# Side-chain swaps in a minibinder against a Giesbergeria protein

Our target was the phospholipid transport system transporter-binding protein from Giesbergeria.

Target sequence: MPPSVNAPGAPALALPAELTHPQAAATLARLQQAFTTHTDAVLVLDASALRQFDTSALAVLLECRRTVLGQGRSLQVQGLPAALGRMAVLYGVDGLLGLAKAESVE

Starting binder: MRERAREILRKFAEVNGMDEEEVERKFERALRDLGIEAEKFQKRMERIYDNGKKKELFKFLYYLVQ

The two are predicted to dock like this:
């Protein structure tokens, strides 16, 4: 399957397949630039393509949230890999990212 | 700030060649700006560090204190 069949219009922004420490600064900068061209009150980040990530990805998401909230907007994250969601729980920031806690606690 | 958390931030600052007091201030500011309760996160950070996840924790902290 190609990475994307149909890109939504301006409201959804895709995260790359790899978001680890070496890519974090460049990815954050790209996303922040894209935020300036979107006028929607809710910005959507699509994380369904993420395959390789570390805690830098978590920090990038938090900074994206801070940026859009400072603009009077909100952030929605879709398709977050379960492992990254568990990392958010470990760091106590899952509520900030709007993640529902996993129903099955293991 | 909890003493153990300060010790961890000092090690982080040393590894990254940063000023200890500046790192502490940026850390506290970042938690405030994000709406993270400082004591709760400090306890989590201590547990993460003590469980041998220093490298991952320091990657997170690096971007947190920018």
């Amino acid at each position: 399957m190609p990475p994307s069949v149909n890109a939504p219009g301006a409201p959804a922004l895709a995260l790359p397949a790899e978001l680890t420490h070496p890519q974090a600064a460049a990815t954050l900068a790209r996303l922040q630039q894209a935020f300036t061209t979107h006028t929607d009150a809710v910005l959507v980040l699509d994380a369904s393509a993420l395959r390789q990530f570390d805690t830098s990805a978590l920090a990038v998401l938090l900074e994206c949230r801070r940026t859009v909230l400072g603009q009077g907007r909100s952030l929605q994250v879709q398709g977050l890999p379960a492992a990254l969601g568990r990392m958010a729980v470990l760091y106590g920031v899952d509520g900030l990212l709007g993640l529902a806690k996993a129903e099955s606690v293991e | 700030m909890r003493e153990r958390a300060r010790e961890i931030l000092r090690k982080f600052a040393e590894v990254n060649g940063m000023d200890e007091e500046e790192v502490e201030r940026k850390f506290e500011r970042a938690l405030r700006d994000l709406g993270i309760e400082a004591e709760k996160f400090q306890k989590r950070m201590e547990r993460i560090y003590d469980n041998g996840k220093k490298k991952e924790l320091f990657k997170f902290l690096y971007y947190l204190v920018q």

Every structure and binding verdict here came from computation, with nothing measured in the lab.

## D33N and F41I

The first mutant paired D33N in the binder's second helix with F41I in its third, and it underperformed the starting design in silico. N33 leaned more firmly on target R66 than the aspartate had, but gave up the complementary charge. Position 41 moved from target Y91 to V93, and binder E56 lost a hydrogen bond to the backbone of target T55. Either swap could have been responsible. The starting design remained the parent, the design to beat.

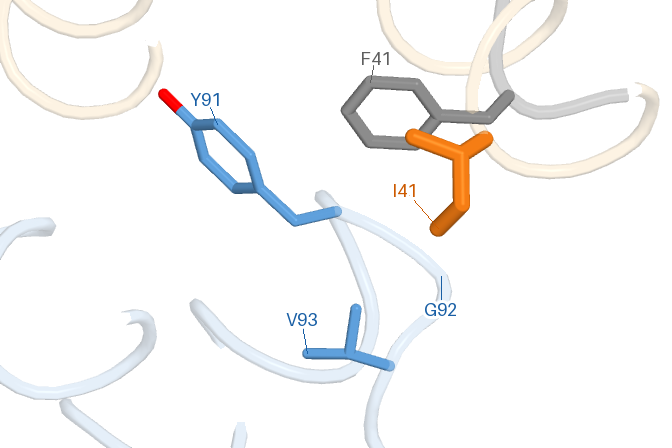
F41I beside target Y91, G92 and V93, with the old side chain in gray, the new one in orange and target residues in blue. Throughout, dashed lines are the polar contacts of just the one model drawn; the text goes by what most predictions agree on, which may be fewer bonds.

## F60Y

F60Y, in the binder's fourth helix, was predicted to destabilize the complex. The phenylalanine had nestled among target L58, A59, L62 and Y91, with its backbone hydrogen-bonded to T55. Tyrosine still touched T55 but lost that bond and the L62 contact. This largely nonpolar pocket probably had little room or use for an added hydroxyl.

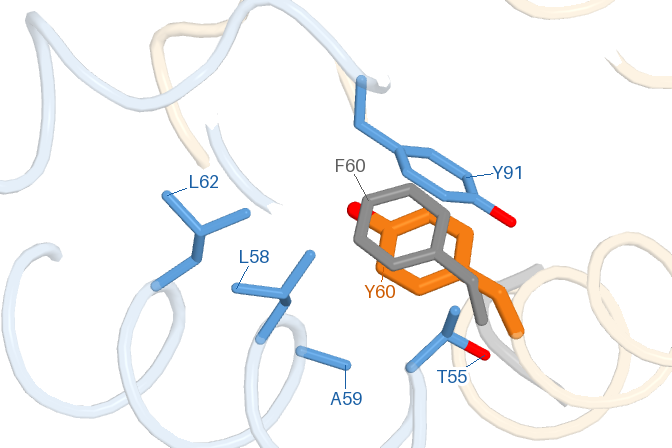
F60Y among target T55, L58, A59, L62 and Y91.

## A30L and F41Y

Next came A30L in helix 2 with F41Y in helix 3, a mutant that fell far below the parent in silico. A30 had made no lasting contact with the target, while F41 had rested against target Y91. The mutant could not be placed reliably on the target. Both swaps added bulk, so crowding within the binder or at the interface was plausible, but their effects could not be separated.

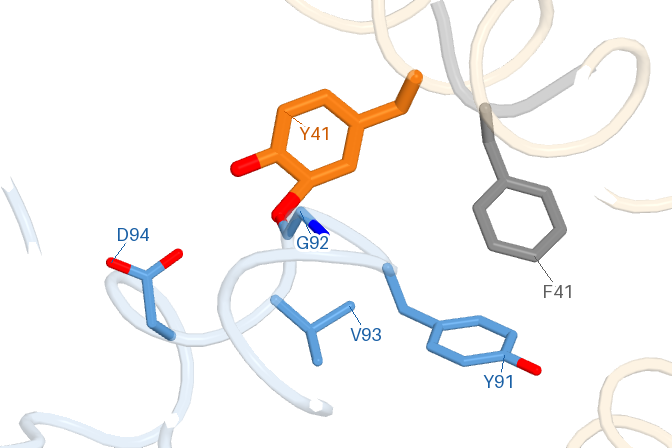
F41Y near target Y91, G92, V93 and D94.

## I48M

The helix 3 swap I48M was predicted to destabilize the complex severely. Isoleucine had sat against target L90 and Y91, and with methionine no dependable bound structure emerged. Being hydrophobic was evidently not enough: this spot may have needed isoleucine's compact, branched shape.

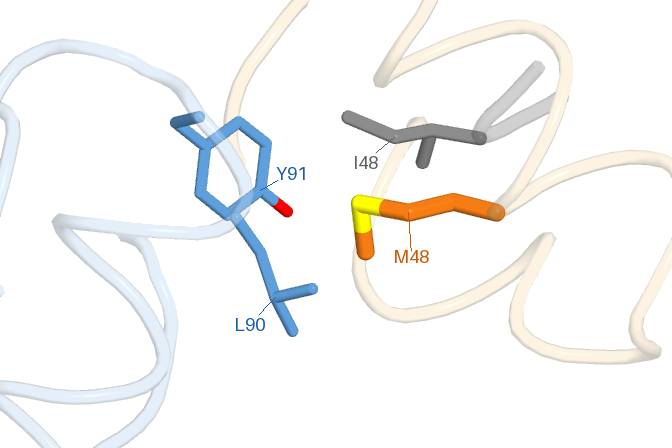
I48M next to target L90 and Y91.

## K59Y and F60N

Swapping two neighbors in helix 4, K59Y and F60N, gave a mutant that underperformed badly in silico. K59 had touched target H21 and formed a salt bridge with target D54, while F60 had filled the nonpolar pocket. The mutant's binding mode was uncertain. Removing the charge and putting a small polar amide in the pocket could each have hurt.

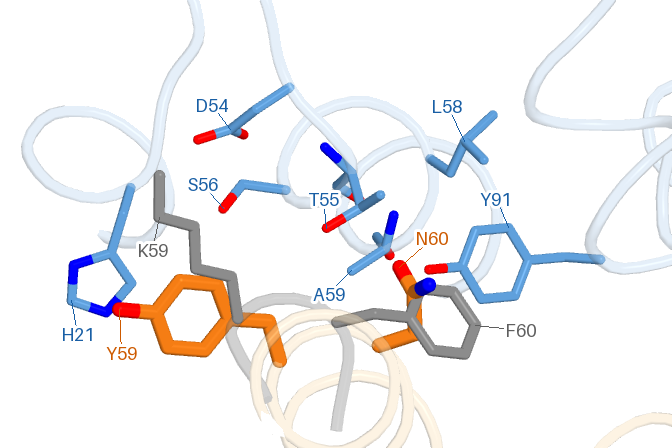
K59Y and F60N with target H21, D54, T55, L58, A59 and Y91.

## I48S and F60V

A large predicted destabilization followed from I48S in helix 3 and F60V in helix 4. Both original residues had contacted target Y91, along with L90 for I48 and L58, A59 and L62 for F60. No convincing complex was found with the smaller side chains, perhaps because too little nonpolar surface remained to cover that patch.

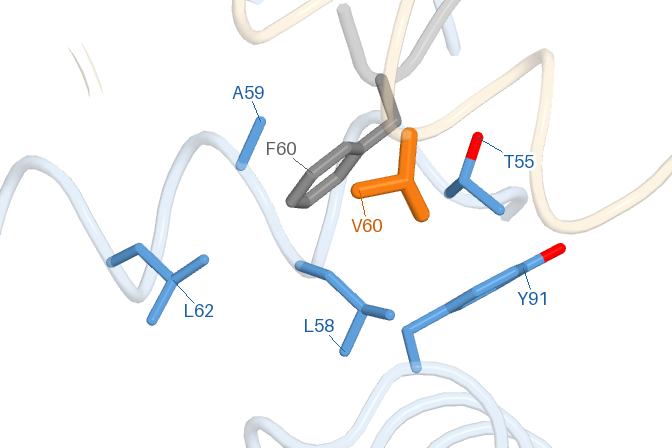
F60V among target T55, L58, A59, L62 and Y91.

## R44K

With R44K, in helix 3, the mutant performed about level with the parent in silico, and the swap was not kept. Arginine had donated hydrogen bonds to the backbone of target V89 and L90 and lain against G92. Lysine lost those bonds but touched both Y91 and G92. Apparently a long, positive side chain could serve here without those particular bonds.

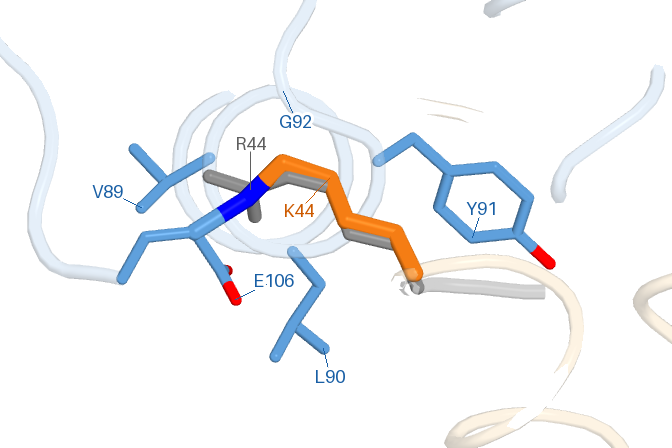
R44K with target V89, L90, Y91, G92 and E106.

## F60I

Back in helix 4, F60I underperformed the parent in silico. Isoleucine still reached target L58 and Y91, but lost A59, L62 and the backbone hydrogen bond to T55. Elsewhere, binder E56 gained a hydrogen bond to target T55, and binder Y62 drew away from target H21. The shorter, branched side chain seemed unable to span the pocket as the flat ring had.

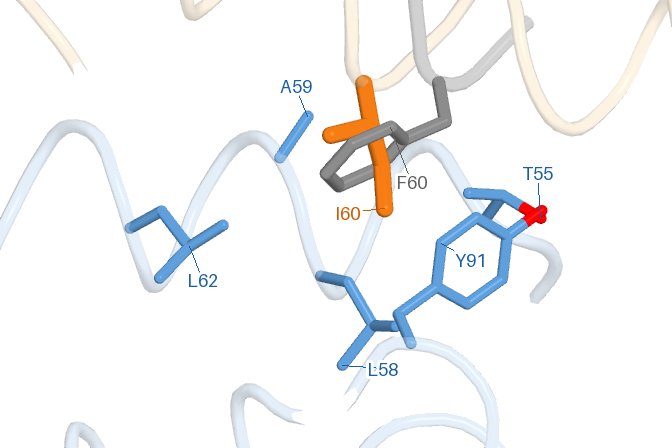
F60I surrounded by target T55, L58, A59, L62 and Y91.

## E56L

E56L, early in helix 4, was predicted to be strongly destabilizing. The glutamate had sat close to the negative charge of target D54, so you might have expected its removal to help. But it had also hugged target T55, hydrogen-bonding through both its backbone and its side chain. Leucine's side chain could form no such bond, which may explain why the mutant found no reliable position on the target.

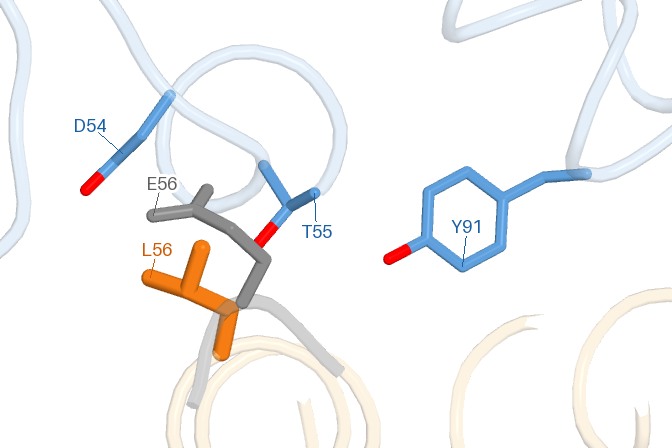
E56L beside target D54, T55 and Y91.

## R44D

Reversing a charge in helix 3 with R44D made the mutant underperform by a wide margin in silico. Where arginine had bonded to the backbone of target V89 and L90, aspartate gave no trustworthy complex to inspect. Since lysine had been tolerated, the likely trouble was a short, negative side chain facing backbone carbonyl oxygens.

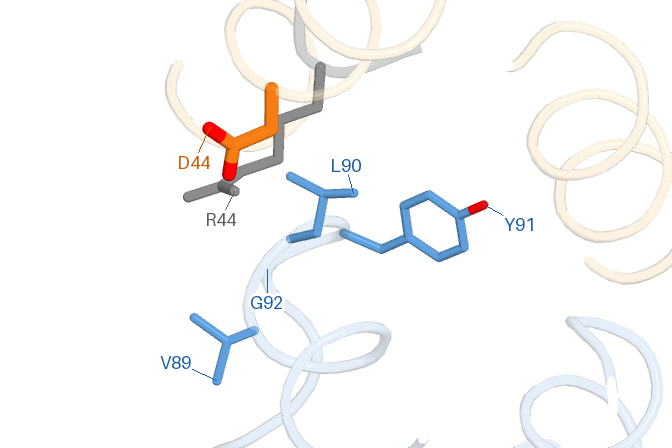
R44D near target V89, L90, Y91 and G92.

## K59A

Trimming helix 4 with K59A was predicted to destabilize the complex. The salt bridge to target D54 vanished, and alanine only grazed target H21, T55 and S56. Binder E56 also moved away from D54 and lost its bond to the T55 backbone. The lysine may have both attracted D54 and helped E56 sit beside it.

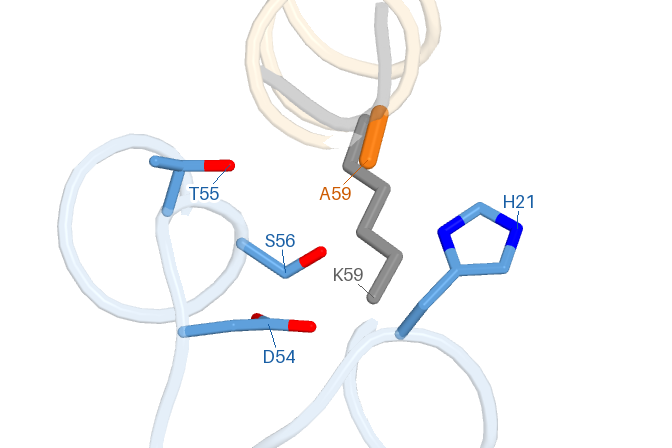
K59A with target H21, D54, T55 and S56.

## M18K and V65L

The mutant carrying M18K in a loop and V65L near the end of helix 4 outperformed the parent in silico and became the new parent. Neither position made consistent contact with the target, before or after. The changes appeared elsewhere: binder L34 picked up target R65, and binder E56 gained a hydrogen bond to target T55. Meanwhile, binder R29 approached the like-charged target R66, and binder Y62 loosened from target H21. These contacts did not clearly explain the gain, and neither swap could be credited alone.

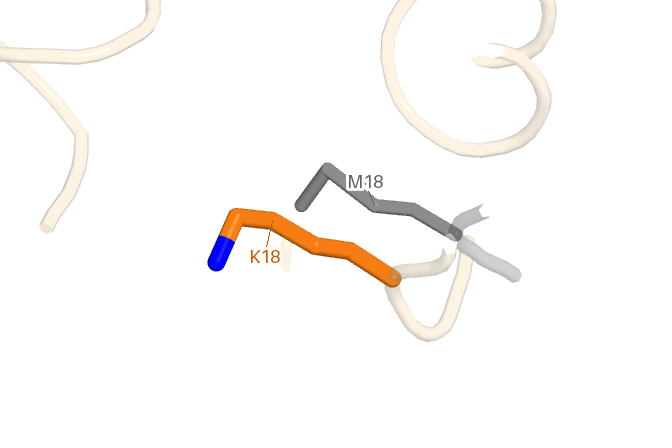
M18K, with no target residue near enough to be drawn.

## R29N and Y62K

On this new parent, R29N in helix 2 plus Y62K in helix 4 underperformed heavily in silico. Asparagine removed the positive charge near target R66 and made no stable contact in its place. Position 62 only brushed target H21 with either residue. Binder I36 gained contact with target V93, but L34 lost target R65, L64 lost target L62, and Y63 lost a hydrogen bond to target H21. That wider loosening may have outweighed any relief of repulsion, though which swap caused it was unclear.

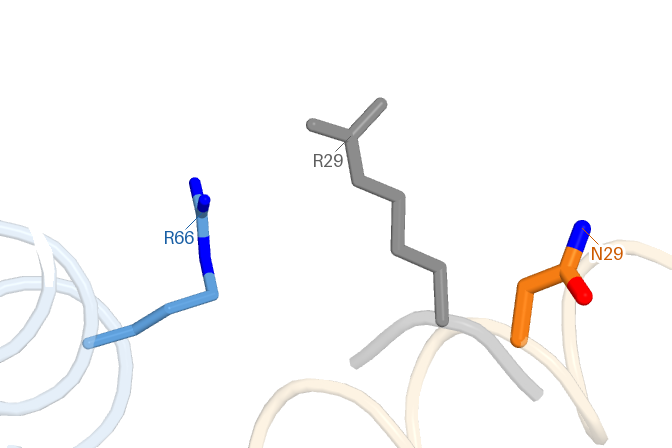
R29N beside target R66.

## E56L, again

E56L was tried again, now alongside K18 and L65, and the prediction was once more a large destabilization. In this parent, too, the helix 4 glutamate had hydrogen-bonded to target T55 despite the nearby D54. Leucine left the bound arrangement unresolved, supporting the idea that these polar contacts were worth more than the repulsion cost.

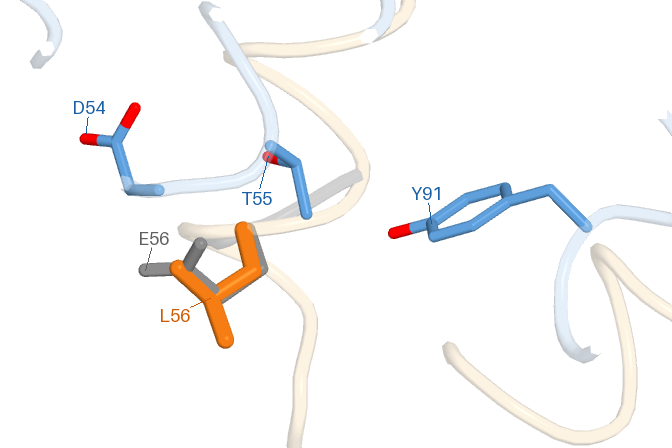
E56L with target D54, T55 and Y91.

## L57H and Y63K

Together, the helix 4 swaps L57H and Y63K greatly underperformed the parent in silico. L57 had only skimmed target Y91, whereas Y63 had hydrogen-bonded to target H21 and lain against H21, A24, A25 and S56. The mutant yielded no credible bound structure. A charge may have been unwelcome beside those alanines, but the histidine could also have contributed.

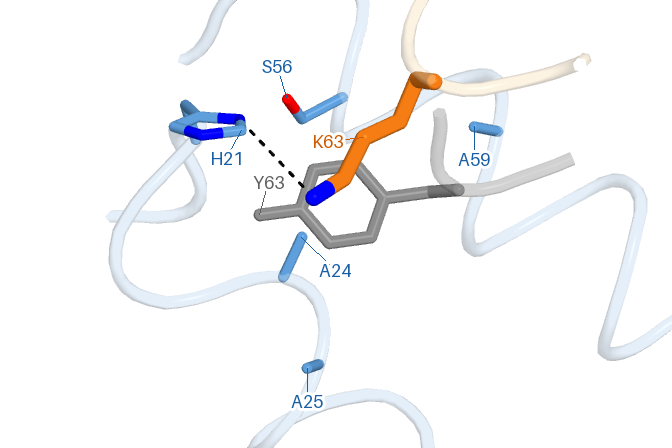
Y63K among target H21, A24, A25, S56 and A59.

## Y63M

The single swap Y63M, in helix 4, was predicted to stabilize the complex greatly, and it was kept. Methionine gave up tyrosine's hydrogen bonds and packing with target H21, held on to A24, A25 and S56, and newly reached L28 and A59. Binder Y62 also settled back against H21. A flexible, nonpolar side chain probably fitted this hydrophobic recess well enough to more than repay the lost bonds.

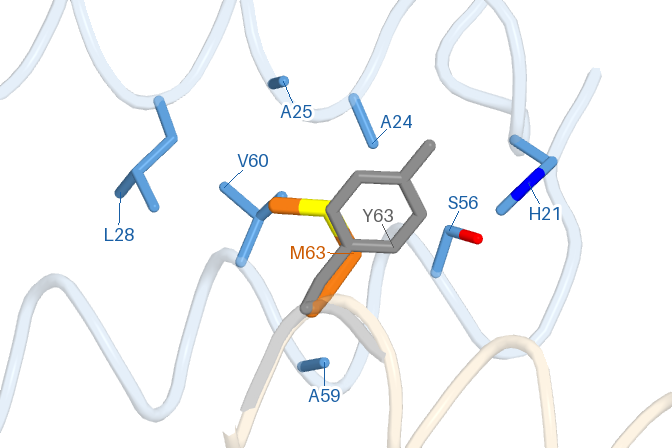
Y63M among target H21, A24, A25, L28, S56, A59 and V60.

## The resulting design and what the target wanted

The best design carried M18K, V65L and Y63M. It far outperformed the start in silico, and its interface was predicted with confidence.

Final binder: MRERAREILRKFAEVNGKDEEEVERKFERALRDLGIEAEKFQKRMERIYDNGKKKELFKFLYMLLQ

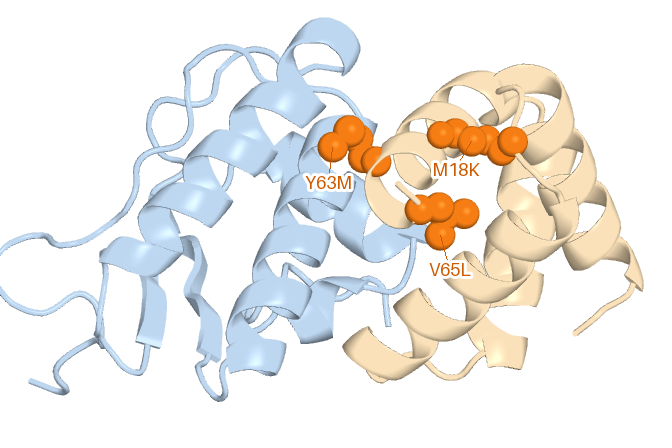
The whole final complex, with the target in pale blue, the binder in pale orange and side chains that differ from the start as orange spheres.

So what did the predictions favor? Helix 4 carried much of the interface. At binder position 60, they preferred phenylalanine to tyrosine or isoleucine for the pocket of target L58, A59, L62 and Y91. At 63, they preferred a flexible, nonpolar methionine reaching toward target L28 and A59. Next to this core they favored polar anchors, with E56 bonded to target T55 and K59 paired with target D54.

In helix 3, they favored a long, positive residue at 44 and branched isoleucine at 48, both near target Y91. Keeping F41 looked prudent, although it was only ever swapped in pairs. Helix 2 completed the final interface, with D33 salt-bridged to target R66 and L34 against target L62, R65 and R66. K18 and L65 were favored as a pair, away from the contact surface.

The predictions argued against shrinking F60 or making it polar, putting an acid at 44, stripping the charge from 59, or trading E56 for leucine merely to escape a like charge. They also called for matching each nonpolar side chain to its own site: methionine, so costly at 48, was strongly favored at 63.